# Designing a minibinder for a Corynebacterium tail terminator

A phenylalanine sits on a strand of the Corynebacterium tail terminator, our target, in a site where hydrophobic side chains lie among charged loops. The binder is a 76-residue miniprotein. All structures and binding effects here come from calculation, with no experiment behind them.

Target sequence, possibly a single domain: MPDYGTVGWQHAHPEFALQVAEYLHSRGIVADPHGEQRDERTAVYLNELPAAPDRAVCVFGVRRDHYTSDSNPTIRFSLAHRAAPGDVLDAEHLAELTFLALHDQTDLRLTADQTLLVCRQVVSDPALRDGNNRWVRVDTYQALAAVPNTLS

Starting binder: GYEFEKDENGNFVARDEDGNEYYLLRDPYDPNDANVIKFKPDGTLIPWDQLPEEEYDEVLELLLEFVEEEEAEEQQ

Each step alters the parent, the best design so far. Replaced residues are always the binder's, and the partners they contact are the target's.

## The strands facing Phe60 and Asp125 on the target

What does Arg26→Pro/Pro47→Phe do, when Arg26 only grazes Asp125 and Pro47 rests against Asn47, Glu48 and Phe60? Predicted binding is much weaker. The new phenylalanine keeps those partners and adds Leu49, Cys58 and Ala80, so extra contact is no guarantee. Proline may disturb the strand at position 26, but either replacement could be responsible.

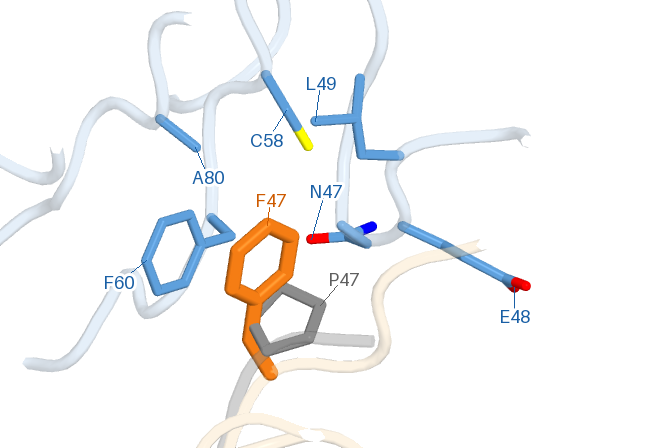
Pro47→Phe near Asn47, Glu48 and Phe60, with the old side chain gray, the new one orange and target residues blue. Each close-up shows one of several predicted models, with close polar atoms joined by dashes; some don't hold up in repeat predictions, and the text doesn't count them.

Leu25 lies against Asp125, Leu128 and Val138, and Gln50 against Asn47. How does Leu25→Phe/Gln50→Met fare? It is predicted to bind more weakly. Phe25 finds no new partners, while Met50 adds Glu48 and the binder's Ile46 loses it. The ring may fit less well than leucine, though this pair cannot prove it.

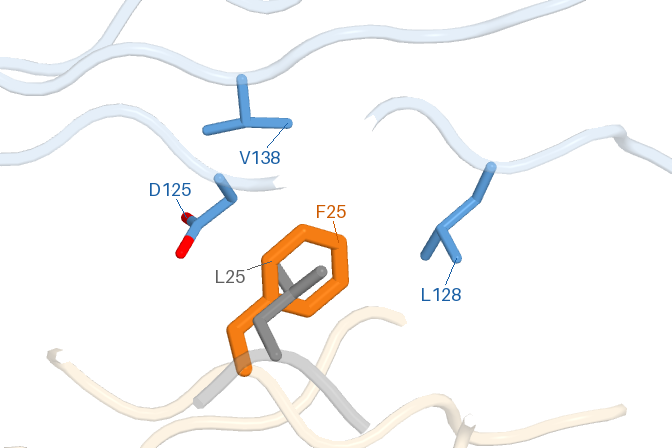
Leu25→Phe with Asp125, Leu128 and Val138.

Does reversing the charge with Arg26→Glu matter, given that arginine's faint contact with Asp125? Predicted binding is about the same. Glu26 touches Val123 and makes a backbone hydrogen bond with Asp125, but brings like charges together, so gain and cost may cancel.

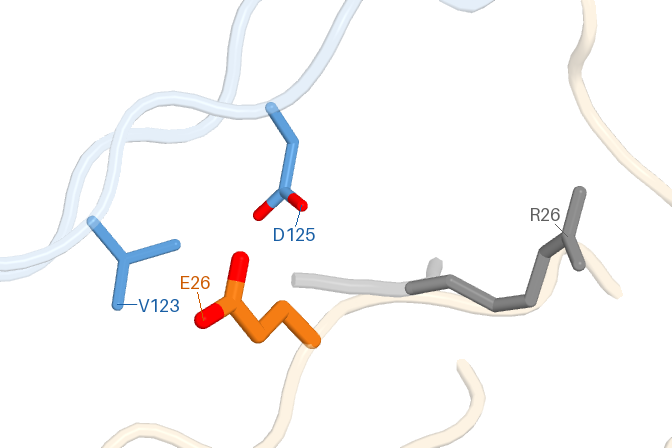
Arg26→Glu beside Val123 and Asp125.

Gly43 hydrogen-bonds through its backbone to Arg82 and Arg134, and Leu25 meets Asp125, Leu128 and Val138. What follows from Leu25→His/Gly43→Tyr? The pair is expected to hurt. His25 gains hydrogen bonds to Asp125 and Thr140 but leaves Leu128. Tyr43 lies along Asp130, Gly131 and Asn132 without glycine's bonds. Burying a polar ring or accommodating a bulky one could each be costly.

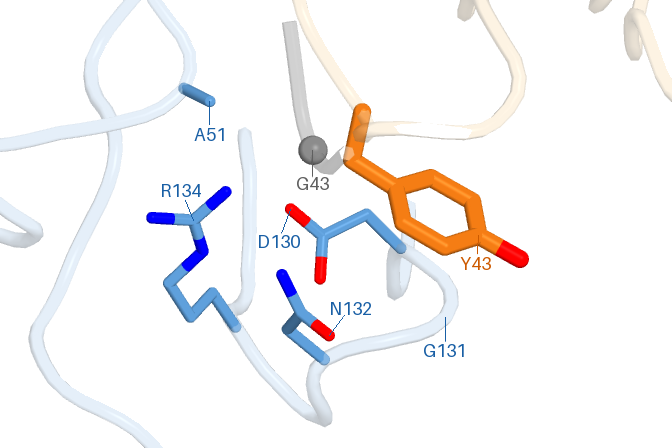
Gly43→Tyr near Asp130, Gly131, Asn132 and Arg134.

## The sheet's edge and face

Leu45 pairs backbone to backbone with Leu49, and its side chain touches Leu49 and Val136. What about Leu45→Tyr? Predicted binding is far weaker, and the binder can no longer be placed reliably. A longer, polar-tipped ring probably cannot fit this hydrophobic spot while the backbones stay paired.

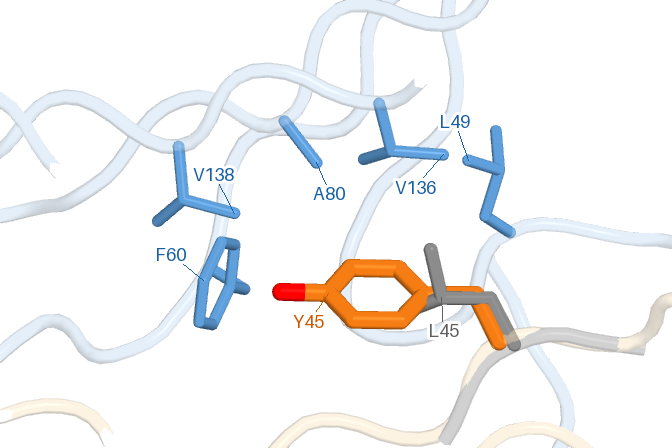
Leu45→Tyr among Leu49, Phe60 and Val136.

What happens with Arg26→Gln/Phe39→Arg, where Arg26 brushes Asp125 and Phe39 covers Asp130 and Val136? The design is predicted to bind much more weakly, with no dependable arrangement on the target. Since position 26 tolerates glutamate, the likelier culprit is a charge replacing the ring over Val136.

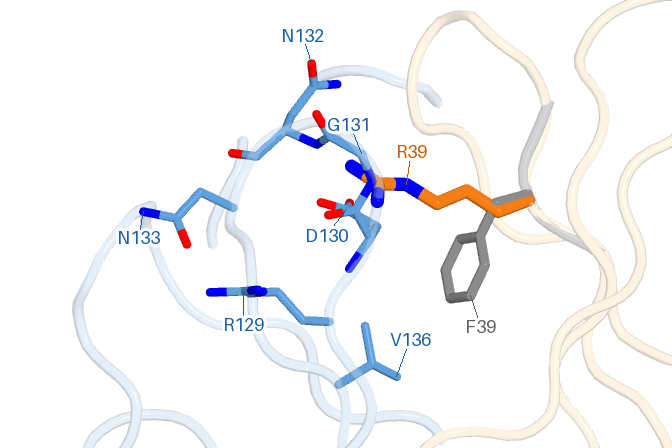
Phe39→Arg, overlaid on the parent's pose, near Asp130 and Val136.

Glu8 forms a salt bridge with Arg129, while Thr44 skims Leu49, Pro50 and Ala51. How does Glu8→Asp/Thr44→Phe compare? It is expected to hurt badly. The shorter Asp8 loses the bridge, and Phe44 settles against Glu48, Leu49 and Pro50. Either the missing bridge or crowding beside the paired backbones could explain it.

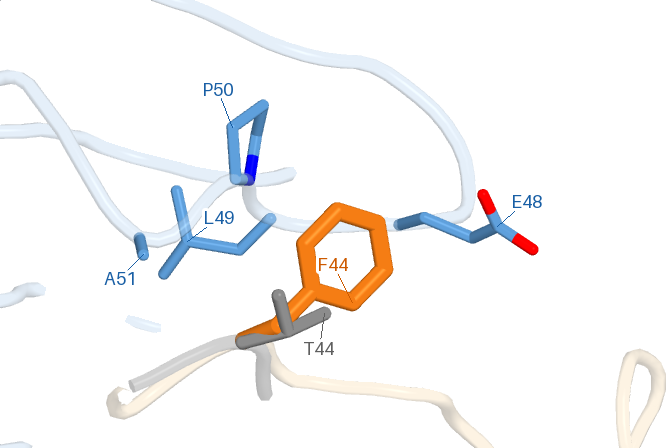
Thr44→Phe along Glu48, Leu49, Pro50 and Ala51.

Gln50 touches Asn47 from a loop. What does Gln50→Ile change? Predicted binding hardly moves. Ile50 adds Glu48, and other contacts come and go, including a new salt bridge from the binder's Asp33 to the target's Arg76. This position apparently need not be polar.

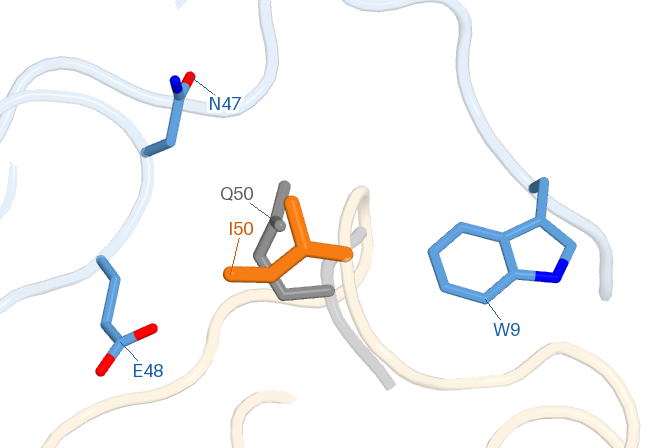
Gln50→Ile with Trp9, Asn47 and Glu48.

Ile37, on a strand, only lightly touches Phe60 and Val138. What is the effect of Ile37→Ala? Predicted binding is much weaker, and no convincing complex emerges. Such light contacts explain little, but isoleucine favors strands and may support the binder's own sheet or neighboring side chains.

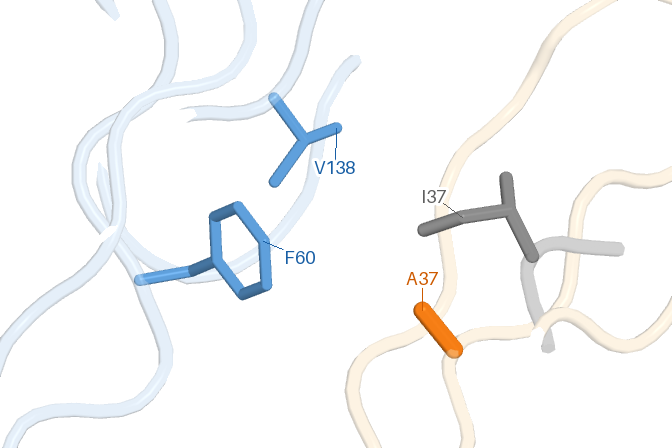
Ile37→Ala opposite Phe60 and Val138.

## Loops and outer positions

Trp48 nestles against Phe60, Ser78 and Val138, and Gln50 against Asn47. Where does Trp48→His/Gln50→Tyr lead? The variant is predicted to bind more weakly, and its position shifts. Tyr50 hydrogen-bonds to Asn47, but His48 merely grazes Thr6 and Gly61. Losing tryptophan's broad hydrophobic surface is the likely cost.

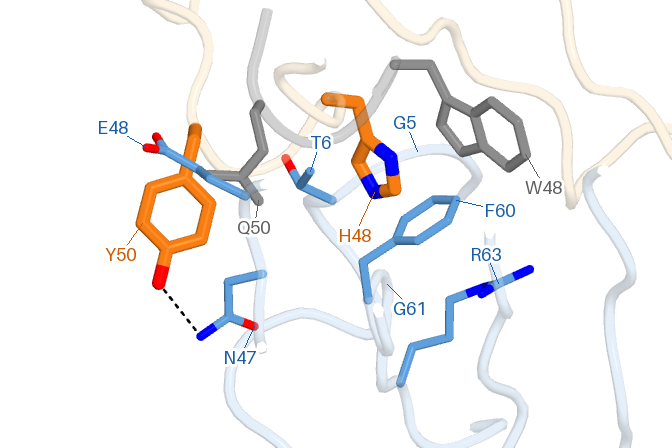
Trp48→His/Gln50→Tyr near Asn47, Glu48, Phe60 and Gly61.

Glu21 scarcely reaches Gly131, and Asn32 has no lasting partner. What comes of Glu21→Gln/Asn32→Asp? Predicted binding is stronger, and this becomes the parent. Gln21 hydrogen-bonds to the backbone of Arg129; an amide can donate such a bond, whereas a carboxylate cannot. Asp32 stays free, although the binder's Asp33 bridges to Arg76. The credit cannot be divided.

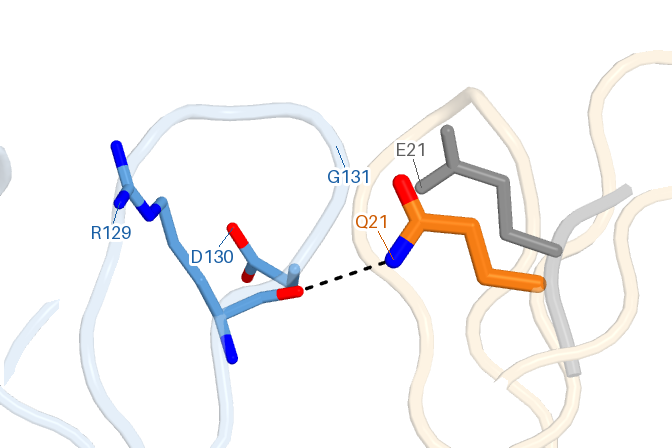
Glu21→Gln beside Arg129, Asp130 and Gly131.

Does Asp57→Glu matter at a helix position with no steady target contact? Predicted binding is essentially unchanged. Glu57 also stays clear of the target, as might be expected for a similar side chain away from the interface.

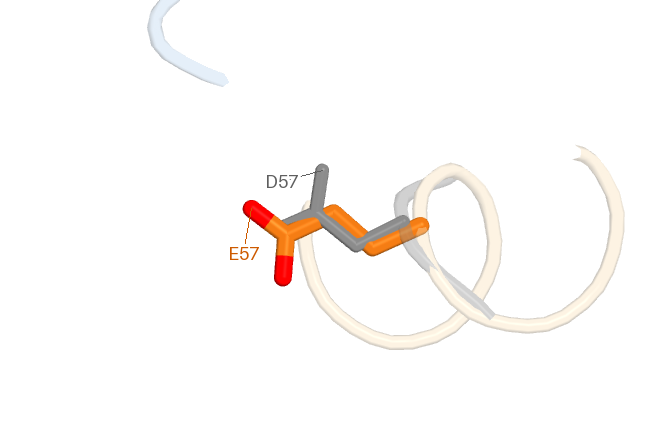
Asp57→Glu, with no target residue near enough to show.

Asp42 touches Ala51 and makes a backbone hydrogen bond with Asn132. How about Asp42→Tyr? This is expected to hurt greatly. Tyr42 keeps the bond but loses Ala51, and the binder's Leu25 and Ile37 lose Leu128 and Val138, respectively. Aspartate often stabilizes tight turns, so the loop's shape may suffer.

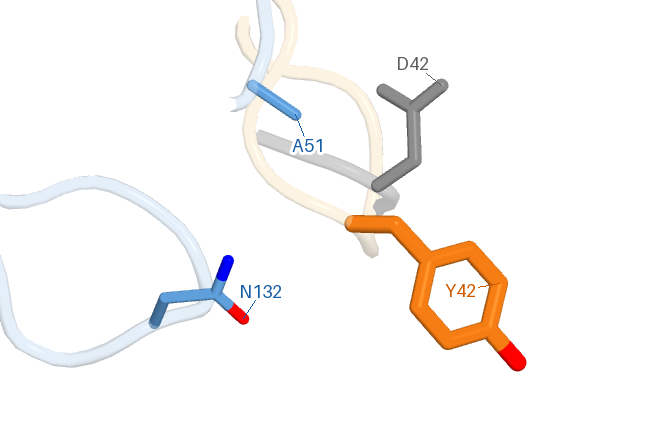
Asp42→Tyr with Ala51 and Asn132.

What does Gly43→Ala do to the position whose backbone bonds to Arg82 and Arg134? Predicted binding stays about level. Ala43 exchanges those bonds for contact with Asp130 and Asn132, while the binder's Asp42 loses its bond to Asn132. A methyl group seems to fit, without net benefit.

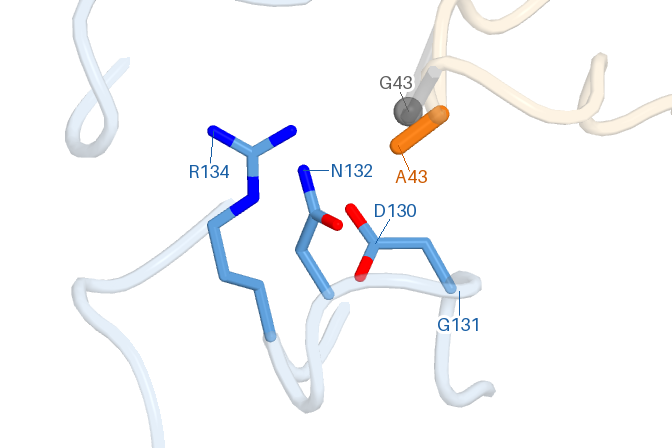
Gly43→Ala near Asp130, Asn132 and Arg134.

Asp49 hydrogen-bonds to the backbone of Gly61. What results from Asp49→Gln? The design is predicted to bind more tightly and becomes the parent. Gln49 bonds to the backbones of both Gly61 and Val62, probably because its longer amide can both donate and accept. Meanwhile, the binder's Leu25 moves toward the target's Phe60, and its Trp48 reaches Arg63.

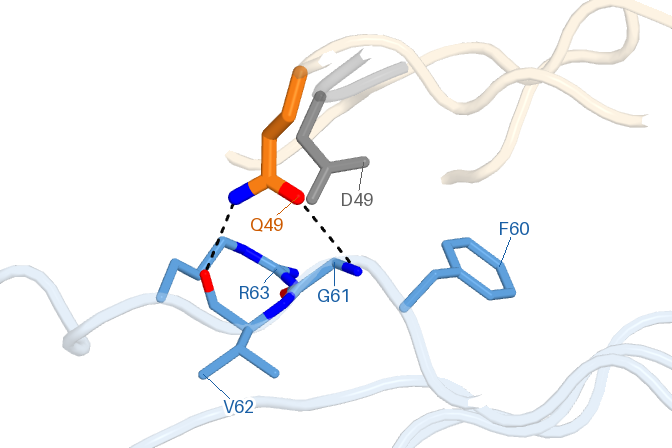
Asp49→Gln along Phe60, Gly61, Val62 and Arg63.

Asn9 now hydrogen-bonds to the backbone of Ala127, and Trp48 contacts Phe60, Gly61 and Arg63. How does Asn9→Pro/Trp48→Tyr turn out? Predicted binding is weaker. Pro9 loses the bond, and Tyr48 only brushes Arg63. As with histidine, a smaller ring leaves Phe60, though neither tryptophan replacement is tested alone.

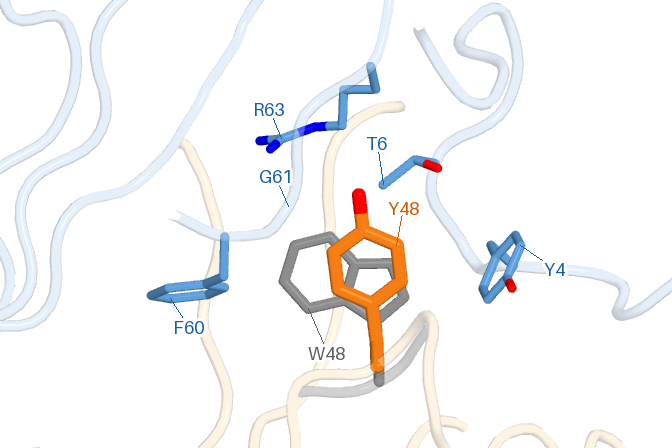
Trp48→Tyr near Phe60, Gly61 and Arg63.

Neither Tyr29, in a loop, nor Gln75, in the helix, holds a steady target contact. What of Tyr29→Asp/Gln75→Asn? The pair is expected to help and is carried forward. Neither new residue gains a lasting partner, so contacts do not explain the result. Longer-range attraction between Asp29 and the target's Arg63 and Arg76 is one possibility.

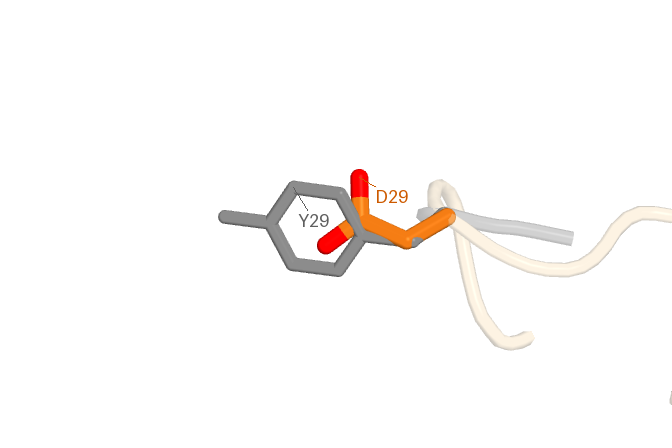
Tyr29→Asp, with no target residue within drawing range.

Gln21 bonds to the backbone of Arg129, and Gln49 to those of Gly61 and Val62. What does Gln21→Glu/Gln49→Asp do? Predicted binding is far weaker, and the binder shifts. Glu21 loses its partner and Asp49 keeps only Gly61. This supports the value of the amides together, without measuring each one's share.

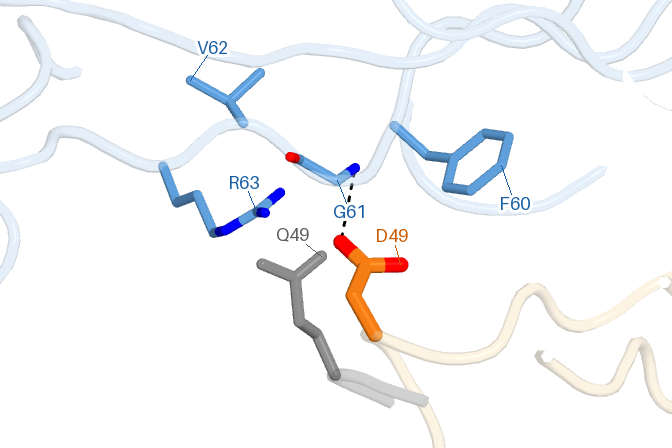
Gln49→Asp beside Gly61, Val62 and Arg63.

## The whole interface

The best design carries Glu21→Gln/Tyr29→Asp/Asn32→Asp/Asp49→Gln/Gln75→Asn. Its modelled interface is confident, and it is predicted to bind much more tightly than the starting binder.

Final binder: GYEFEKDENGNFVARDEDGNQYYLLRDPDDPDDANVIKFKPDGTLIPWQQLPEEEYDEVLELLLEFVEEEEAEENQ

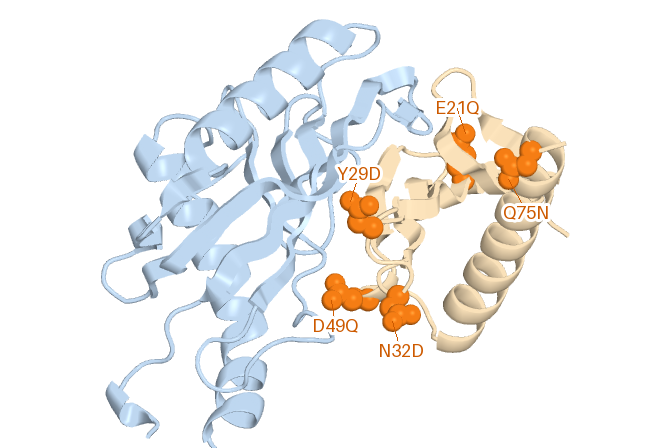
The final complex, with the target pale blue, the binder pale orange and side chains that differ from the start as orange spheres.

The predictions favor a hydrophobic center: the binder's Leu25, Ile37, Pro47 and Trp48 around the target's Phe60, Phe39 over Val136, and Leu45 paired with the target's Leu49. Ile37 and Leu45 have the most direct support, since the others are replaced only in pairs.

Around that center, the favored side chains are amides facing the target's backbone: Gln49 at Gly61 and Val62, Gln21 at Arg129 and, more tentatively, Asn9 at Ala127. The binder's Asp27, Asp30 and Asp33 form salt bridges with the target's Arg76, though none is tested directly. Its loop is best left with Asp42, followed by glycine or alanine.

The predictions argue against aromatic rings at binder positions 42 to 45, trimming Ile37, shrinking Trp48, putting a charge at 39, and restoring the acids at 21 and 49. Positions 26, 50 and 57 tolerate the single replacements tried, with no predicted gain.